# Reshaping a minibinder against an ABC transporter substrate-binding protein

The surface covered by this 69-residue minibinder ran from a short helix, across a set of largely hydrophobic strands, to a long loop bearing an exposed phenylalanine. It belonged to an ABC transporter substrate-binding protein from an unclassified Gemmatimonadota bacterium, and the sequence used may be one domain of that protein.

Target sequence: MQALSWRLESPPSWDDRVRMVDDPEGRARLAQQGIRDARLFEYLPHDRAIVPQILLGVYVYDSLAWARLEAEEGPPQGELIARAPGRAYIVGLPQSNPFGYGSVDSVEFEKRAVNMEYLKGAFHVMR

Starting binder: SKFSLAPFFQSGVFLKQLVKSALKKMGVPNPEDYVEEILEKLLKAVDEGKTPEEIIEKLIEMIEELKKR

Predicted starting complex, target first:
């Protein structure tokens, strides 16, 4: 029985409207890129006719894979929030997605957005 | 700070939300009727190694073509 190698303390603003979702097929695709694990956090609108939106993703990279990306000149690949031996923990924030941001209850979605400084304090690497 | 959306584009959960959002934003009536068809084609593009920019372009092209029908 294998738990995640990390834990994120749920922000109070998330209430019962944010859930962690798993995507095994997506995880398999990411493994080819040196990403050992991935979890997405999904905002769930009260109105079921409104499309759920991803607030953020947590990605666990092999340290060498992340180091290569950090060395590249180009767009950032997410923000590093923690390290452990052999691992880099990255948060991606998809708020700039041109369709997801503008097609949902944006006021309620924005209430659930959290800044990176908060996430670094709420994120814990597990043994 | 800026971040890449590339890892999100490997997720069928994320892509499905993207497709639904795009269909609604671009004014397609009855968007649910087209979600699975478009998603299937986007996932194929992902497996072919298309970039997030290419996937967004393909999504827009498919919706524009759909609206011509």

The structures and binding effects described here all came from prediction, so they are plausible estimates and none was measured.

In the starting model, the binder's Phe8 lay against the target's strands, among Leu40, Ile54, Leu56 and Tyr59. Helices 2 and 4 of the binder gathered around the target's loop residue Phe99, while helices 1 and 3 met the target's Arg29. Each variant was compared with the parent, meaning the best design up to that point. Substitutions always refer to the binder, and because they came in groups, explanations for individual ones are inferences.

1. Changing serine 4 to asparagine, glutamine 10 to aspartate and aspartate 47 to asparagine sharply reduced predicted binding. The variant could not be placed reliably on the target. In the parent, Gln10 had rested against the target's Arg29 and Leu30, and Asp47 had formed a salt bridge with Arg29. Neutral asparagine could not supply that charge pairing, and a short, charged aspartate may have been a poor neighbour for leucine.

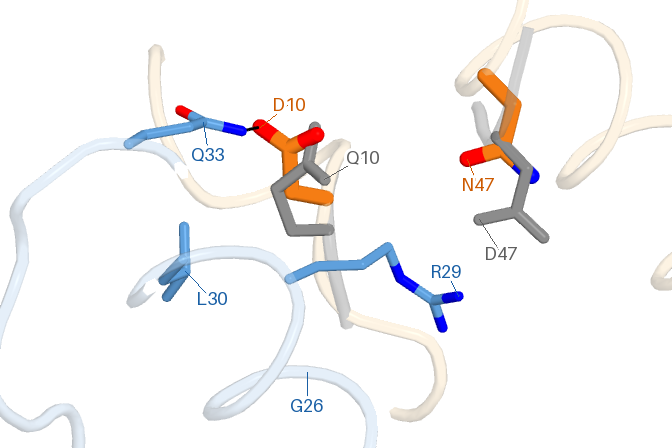
Glutamine 10 to aspartate and aspartate 47 to asparagine near the target's Arg29 and Leu30, with old side chains gray, new ones orange and target residues blue. The close-ups each come from a single predicted structure, whose polar contacts are dashed; only those that persist from model to model count as bonds in the text.

2. With lysine 2 changed to methionine, glutamine 10 to threonine and aspartate 47 to glutamine, predicted affinity decreased. Position 2 still only grazed the target. Thr10 stayed against the target's Leu30 and made a backbone hydrogen bond to Arg29, but Gln47, in helix 3, found no lasting partner. The missing salt bridge was a plausible cost, and the starting design remained the parent.

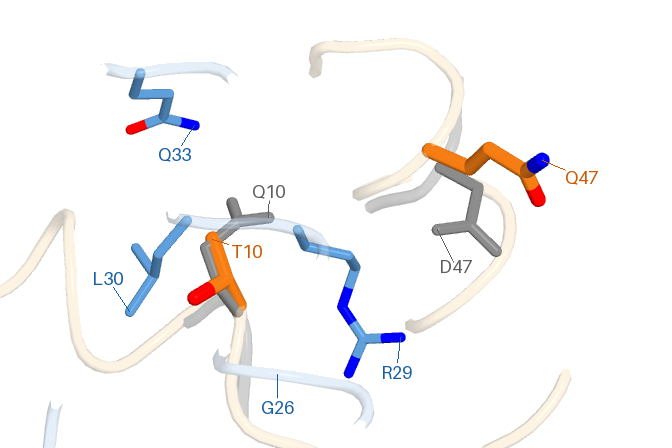
Glutamine 10 to threonine and aspartate 47 to glutamine beside the target's Arg29, Leu30 and Gln33.

3. The next variant took phenylalanine 8 to tyrosine, phenylalanine 14 to threonine and methionine 26 to isoleucine, and the modelled interface deteriorated badly. No dependable binding arrangement emerged. Phe8 had occupied a hydrophobic patch where a tyrosine hydroxyl might struggle to find a partner. Threonine also removed the ring with which Phe14 had covered the target's Ile54.

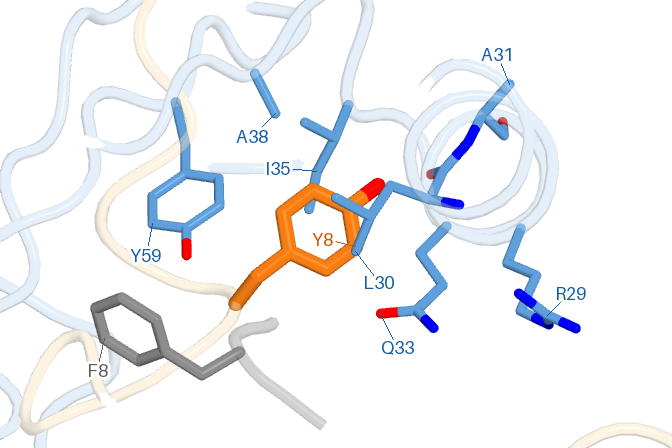
Phenylalanine 8 to tyrosine, laid onto the parent's pose, with the target's Leu30, Ile35, Ala38 and Tyr59.

4. Substituting serine 4 to phenylalanine, proline 7 to glutamine and glycine 12 to proline was expected to enhance affinity. Pro7 had leaned on the target's Tyr59, and the longer Gln7 kept that contact, reached Leu30 and hydrogen-bonded to Tyr61. Pro12, at the start of helix 2 where proline is often comfortable, settled against the target's Glu25. Phe4 merely brushed the target's Gln95. The binder's backbone gave up hydrogen bonds to the target's Pro76 and Asp23, so the reach of Gln7 or a stiffer helix start may have compensated. This variant became the parent.

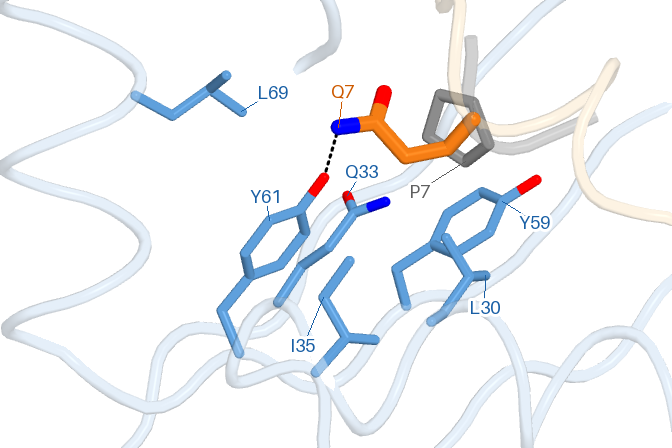
Proline 7 to glutamine among the target's Leu30, Tyr59 and Tyr61.

5. Serine 11 to asparagine, valine 13 to leucine and leucine 18 to phenylalanine together lowered predicted affinity substantially. Ser11, in the turn between helices 1 and 2, had hydrogen-bonded to the target's Asp23, whereas Asn11 made only glancing contacts. Leu13 and Phe18 both touched more of the target, adding Val21 and the Asn97–Pro98 segment respectively. That extra contact did not make up the loss, perhaps because the turn needed a small hydrogen-bond donor.

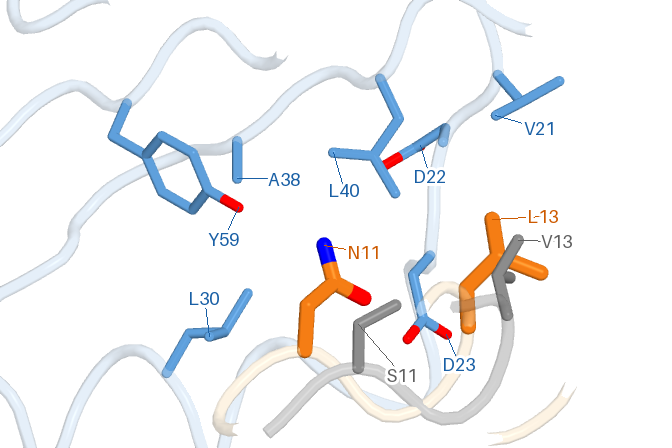
Valine 13 to leucine and serine 11 to asparagine near the target's Val21, Asp23 and Leu40.

6. When glutamine 10 went to glutamate, proline 12 to tyrosine and leucine 59 to lysine, predicted binding fell steeply. The model left the binder's position uncertain. Leu59, in helix 4, had helped enclose the target's Phe99, so lysine brought a charge to a hydrophobic contact. Tyr12 also replaced a compact, rigid residue with a bulky one, and Glu10 added charge where the parent had touched the target's Leu30.

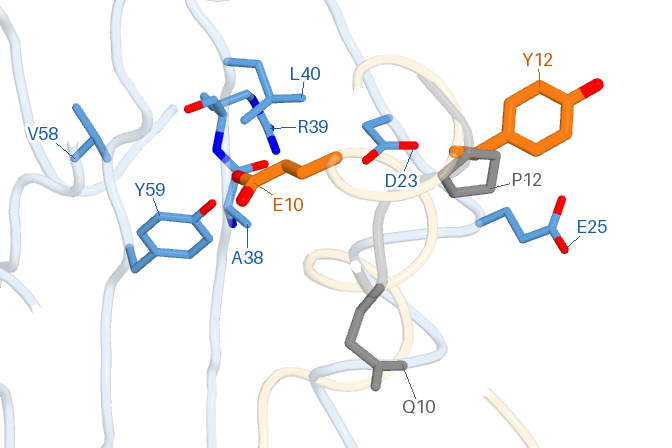
Glutamine 10 to glutamate and proline 12 to tyrosine, overlaid on the parent's pose, with the target's Asp23, Glu25, Leu40 and Tyr59.

7. Predicted binding was essentially unchanged by serine 1 to proline, lysine 20 to glutamate and serine 21 to threonine. Glu20 lay against the target's Val51 just as lysine had, suggesting that this contact depended on the side chain's carbon stem more than its charge. Pro1 picked up the target's Pro75, and Thr21 sat more firmly on Phe99. With no net benefit, the parent was retained.

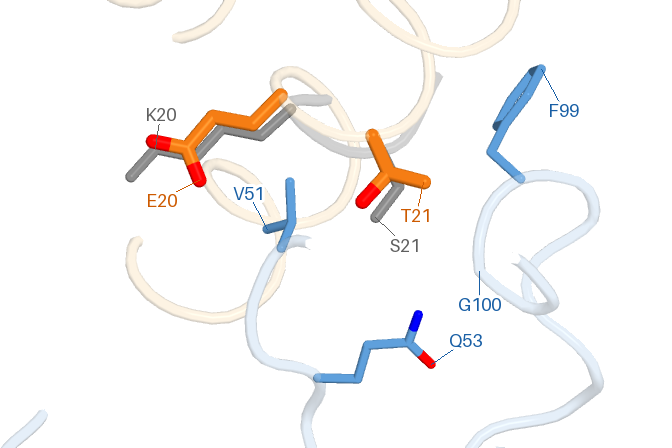
Serine 21 to threonine and lysine 20 to glutamate beside the target's Val51, Gln53 and Phe99.

8. A variant combining alanine 6 to glutamine, proline 12 to aspartate and serine 21 to alanine was expected to reduce affinity. Asp12 gained a salt bridge with the target's Arg29 and a backbone hydrogen bond to Asp23, but its negative charge sat close to both Asp23 and Glu25. Repulsion may have outweighed the gains. Gln6 remained at the fringe of the interface, and Ala21 touched the target's Phe99.

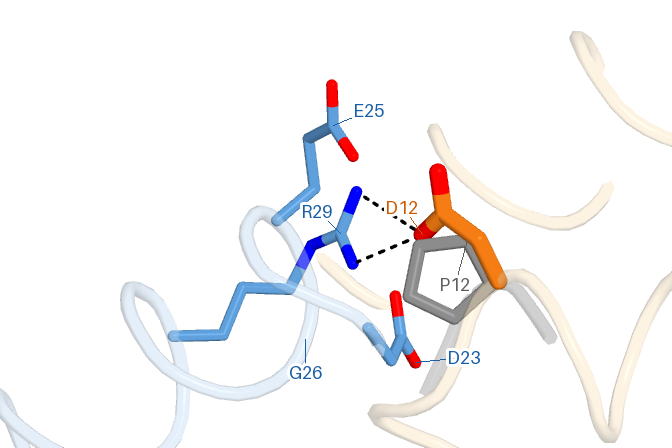
Proline 12 to aspartate among the target's Asp23, Glu25 and Arg29.

9. After serine 1 to valine, serine 11 to lysine and lysine 25 to leucine, the modelled interface deteriorated severely. The prediction offered no trustworthy placement. Lysine might seem a natural partner for the target's Asp23, but it was probably too long for the space Ser11 had occupied. Leu25 also altered a contact with the target's Phe99, so position 11 could not be singled out.

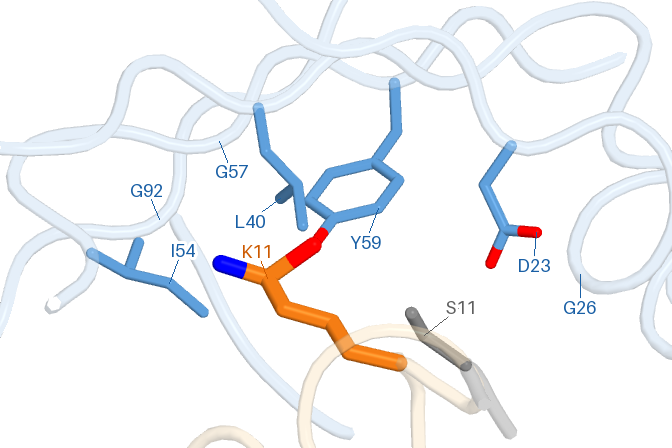
Serine 11 to lysine with the target's Asp23, Leu40, Ile54 and Tyr59.

10. Changing serine 1 to isoleucine, valine 13 to proline and lysine 20 to methionine reduced predicted binding. Val13 had touched the target's Asp23 and Leu40, while Pro13 shifted to Val21 and Asp23, leaving Leu40 behind. A proline directly after Pro12 may also have constrained the start of helix 2 awkwardly. Ile1 made no stable contact, and Met20 preserved the one with the target's Val51.

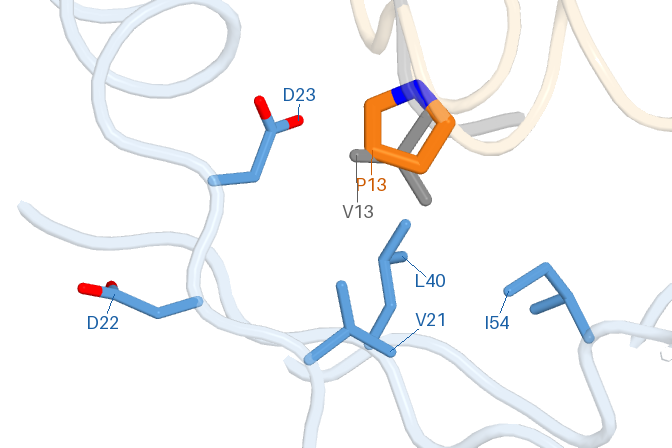
Valine 13 to proline near the target's Val21, Asp23 and Leu40.

11. With lysine 2 to asparagine, leucine 5 to proline and serine 21 to asparagine, predicted affinity increased. Leu5 had touched the target's Tyr59, Gln77 and Gly92, whereas Pro5 sat against Gly92 and Leu93. The binder's Phe3 now formed backbone-to-backbone hydrogen bonds with the target's Gln95 and Ser96 and rested against Pro98. Proline restricts backbone rotation and may have held the N-terminal loop in a shape suited to this pairing. Asn21 added a hydrogen bond to the target's Gln53, while Asn2 made only light contacts. These substitutions were carried forward as the new parent.

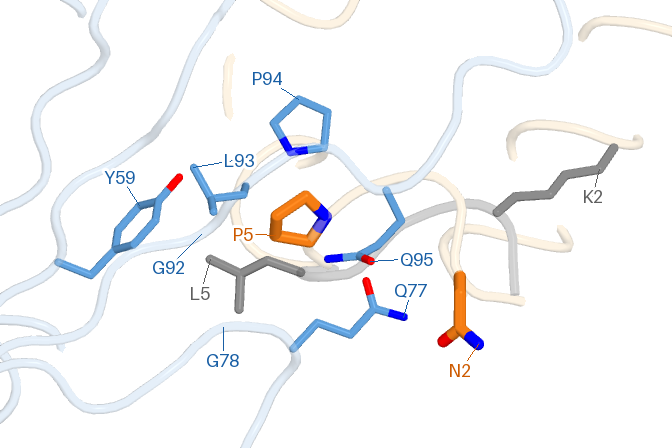
Leucine 5 to proline and lysine 2 to asparagine alongside the target's Gln77 and Gly92 to Gln95.

12. Alanine 6 to lysine, lysine 20 to leucine and lysine 25 to alanine left predicted binding about the same. Lys6 made fuller contact with the target's Gln77, Leu20 stayed against Val51, and even the small Ala25 still touched Phe99. Neither of the original lysines appeared essential, but the parent stayed in place.

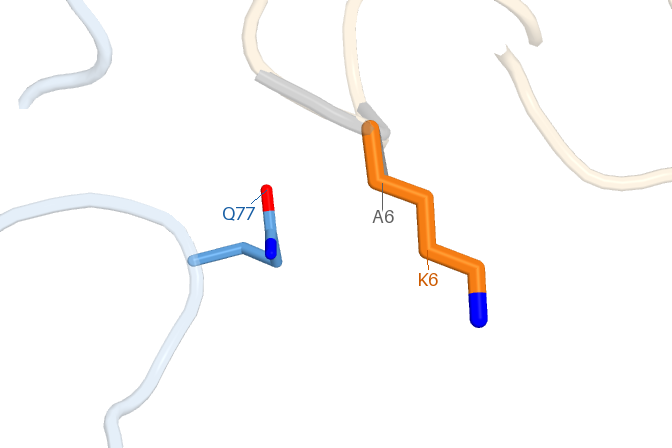
Alanine 6 to lysine next to the target's Gln77.

13. The combination of phenylalanine 4 to lysine, phenylalanine 8 to leucine and glutamine 10 to leucine greatly decreased predicted affinity. In this parent, Phe4 had lain along the target's Pro94, Asn97 and Pro98. Lys4 moved over to Pro75 and Pro76 of the target, and the binder's Phe3 lost its backbone pairing. Leu8 kept the target's Pro94 but no longer reached Ile54, Leu56 or Gly92, suggesting that it underfilled the patch. Leu10 made the same contacts as glutamine.

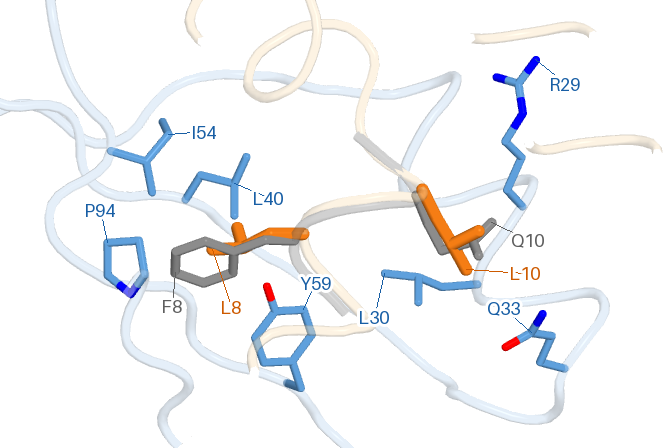
Phenylalanine 8 to leucine and glutamine 10 to leucine with the target's Arg29, Leu30, Ile54 and Pro94.

14. Reverting phenylalanine 4 to serine and proline 5 to leucine, along with methionine 26 to phenylalanine, was expected to reduce affinity. Ser4 drifted to the target's Pro75, Leu5 had no consistent contact, and the backbone bonds of Phe3 disappeared. Phe26 gained contact with the target's Phe99 without rescuing the result. This supported the idea that Phe4 and Pro5 had helped position the binder's loop.

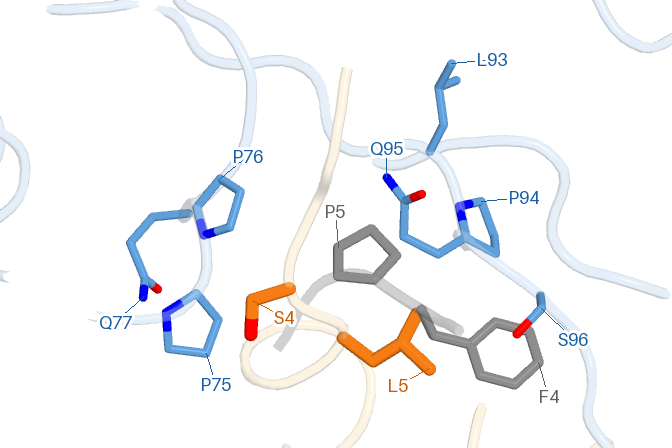
Proline 5 to leucine and phenylalanine 4 to serine between the target's Pro75–Gln77 and Leu93–Ser96 segments.

15. Predicted binding dropped markedly with phenylalanine 3 to leucine, glutamine 10 to serine and leucine 18 to methionine. Leu3 still touched the target's Ser96 but lost Pro98 and the backbone hydrogen bonds. Ser10 and Met18 kept their predecessors' partners, making position 3 the likeliest cause. An aromatic ring against the target's proline may have steadied the backbone pairing.

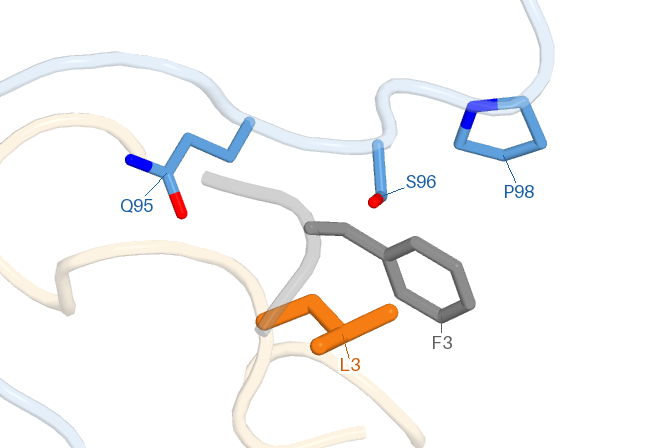
Phenylalanine 3 to leucine beside the target's Gln95, Ser96 and Pro98.

16. Another variant changed phenylalanine 4, phenylalanine 8 and glutamine 10 each to isoleucine, and the modelled interface deteriorated considerably. Ile4 left the target's long loop and only skimmed Gln77, while Phe3 again lost its pairing. Ile8 retained the target's Ile54, Leu56 and Pro94 and gained a backbone hydrogen bond to Tyr59, but lost Gly92. Ile10 stayed against the target's Arg29 and Leu30. Hydrophobicity alone seemed insufficient to replace the flat rings.

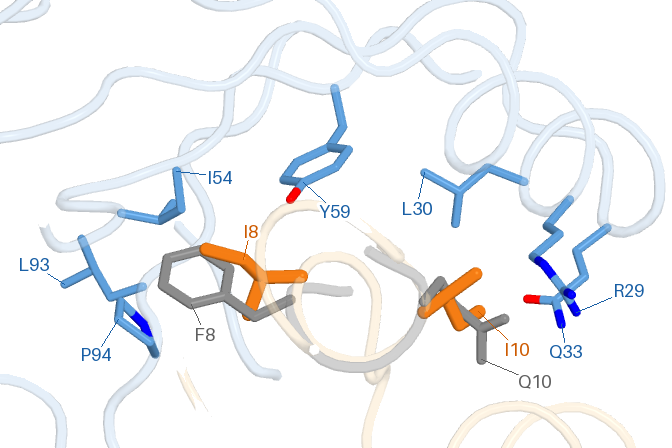
Phenylalanine 8 to isoleucine and glutamine 10 to isoleucine with the target's Arg29, Ile54, Tyr59 and Pro94.

17. Proline 5 to phenylalanine, glutamine 10 to leucine and asparagine 21 to glutamine lowered predicted affinity. Phe5 spread across the target's Tyr59, Gln77, Gly78, Ile90 and Gly92, a wider area than proline had covered. However, Phe3 lost its backbone bonds and Gln7 lost a hydrogen bond to the backbone of the target's Gln77. Gln21 exchanged the target's Gln53 for Asn97 as its hydrogen-bond partner, and Leu10 kept the existing contacts. Loop shape apparently mattered more than added coverage.

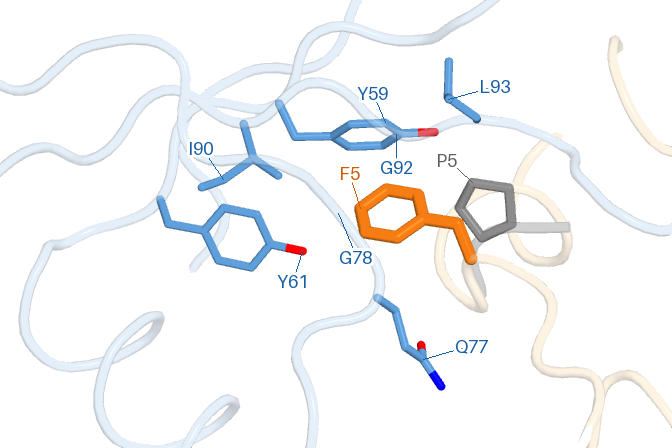
Proline 5 to phenylalanine among the target's Tyr59, Gln77, Ile90 and Gly92.

18. With glutamine 7 to asparagine, phenylalanine 14 to methionine and aspartate 47 to glutamate, predicted binding was strongly reduced. Asn7, one carbon shorter, kept the target's Leu30 but lost Tyr59 and the hydrogen bonds to Tyr61 and Gln77. Met14 still touched the target's Ile54, and Glu47 preserved the salt bridge to Arg29, so the shorter reach at position 7 was the clearest suspect. Phe3 also lost its pairing, which the local contacts did not explain.

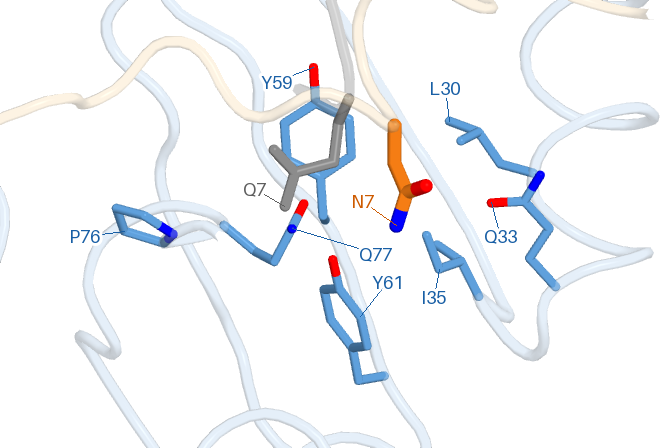
Glutamine 7 to asparagine with the target's Leu30, Tyr59, Tyr61 and Gln77.

The best design overall was variant 11, whose predicted binding was greatly improved over the start and whose interface was modelled with confidence. It carried Phe4, Gln7 and Pro12 from variant 4, together with Asn2, Pro5 and Asn21.

Final binder: SNFFPAQFFQSPVFLKQLVKNALKKMGVPNPEDYVEEILEKLLKAVDEGKTPEEIIEKLIEMIEELKKR

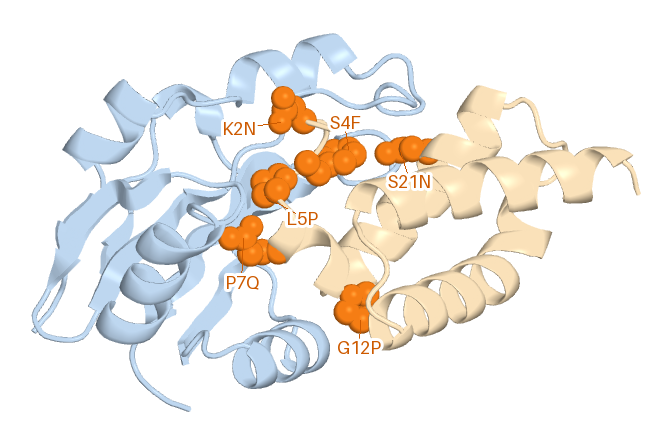
The final complex, with the target pale blue, the binder pale orange and side chains that differ from the start as orange spheres.

For this target, the predictions favored an N-terminal binder loop with phenylalanines at positions 3 and 4 and proline at 5, pairing its backbone with the target's Gln95 and Ser96. They favored phenylalanine at 8 on the hydrophobic strands, and a glutamine at 7 long enough to reach the target's Tyr61. Around the target's short helix, the preferred binder residues were a small serine at 11 for Asp23, a neutral proline at 12, glutamine at 10 and an acid at 47 for Arg29.

Further along the binder, the favored design had Phe14 against the target's Ile54, and polar Gln17 and Asn21 bonding to the target's Glu42 and Gln53. Hydrophobic side chains at binder positions 18, 22, 59 and 60 surrounded the target's Phe99, although Gln17, Ala22 and Ile60 were never varied. Binder positions 20 and 25 tolerated some change.

The predictions argued against replacing the rings at binder positions 3, 4, 8 and 14, enlarging position 11, putting an acid at 12 or a charge at 59, and adding contact at the expense of the loop's backbone pairing.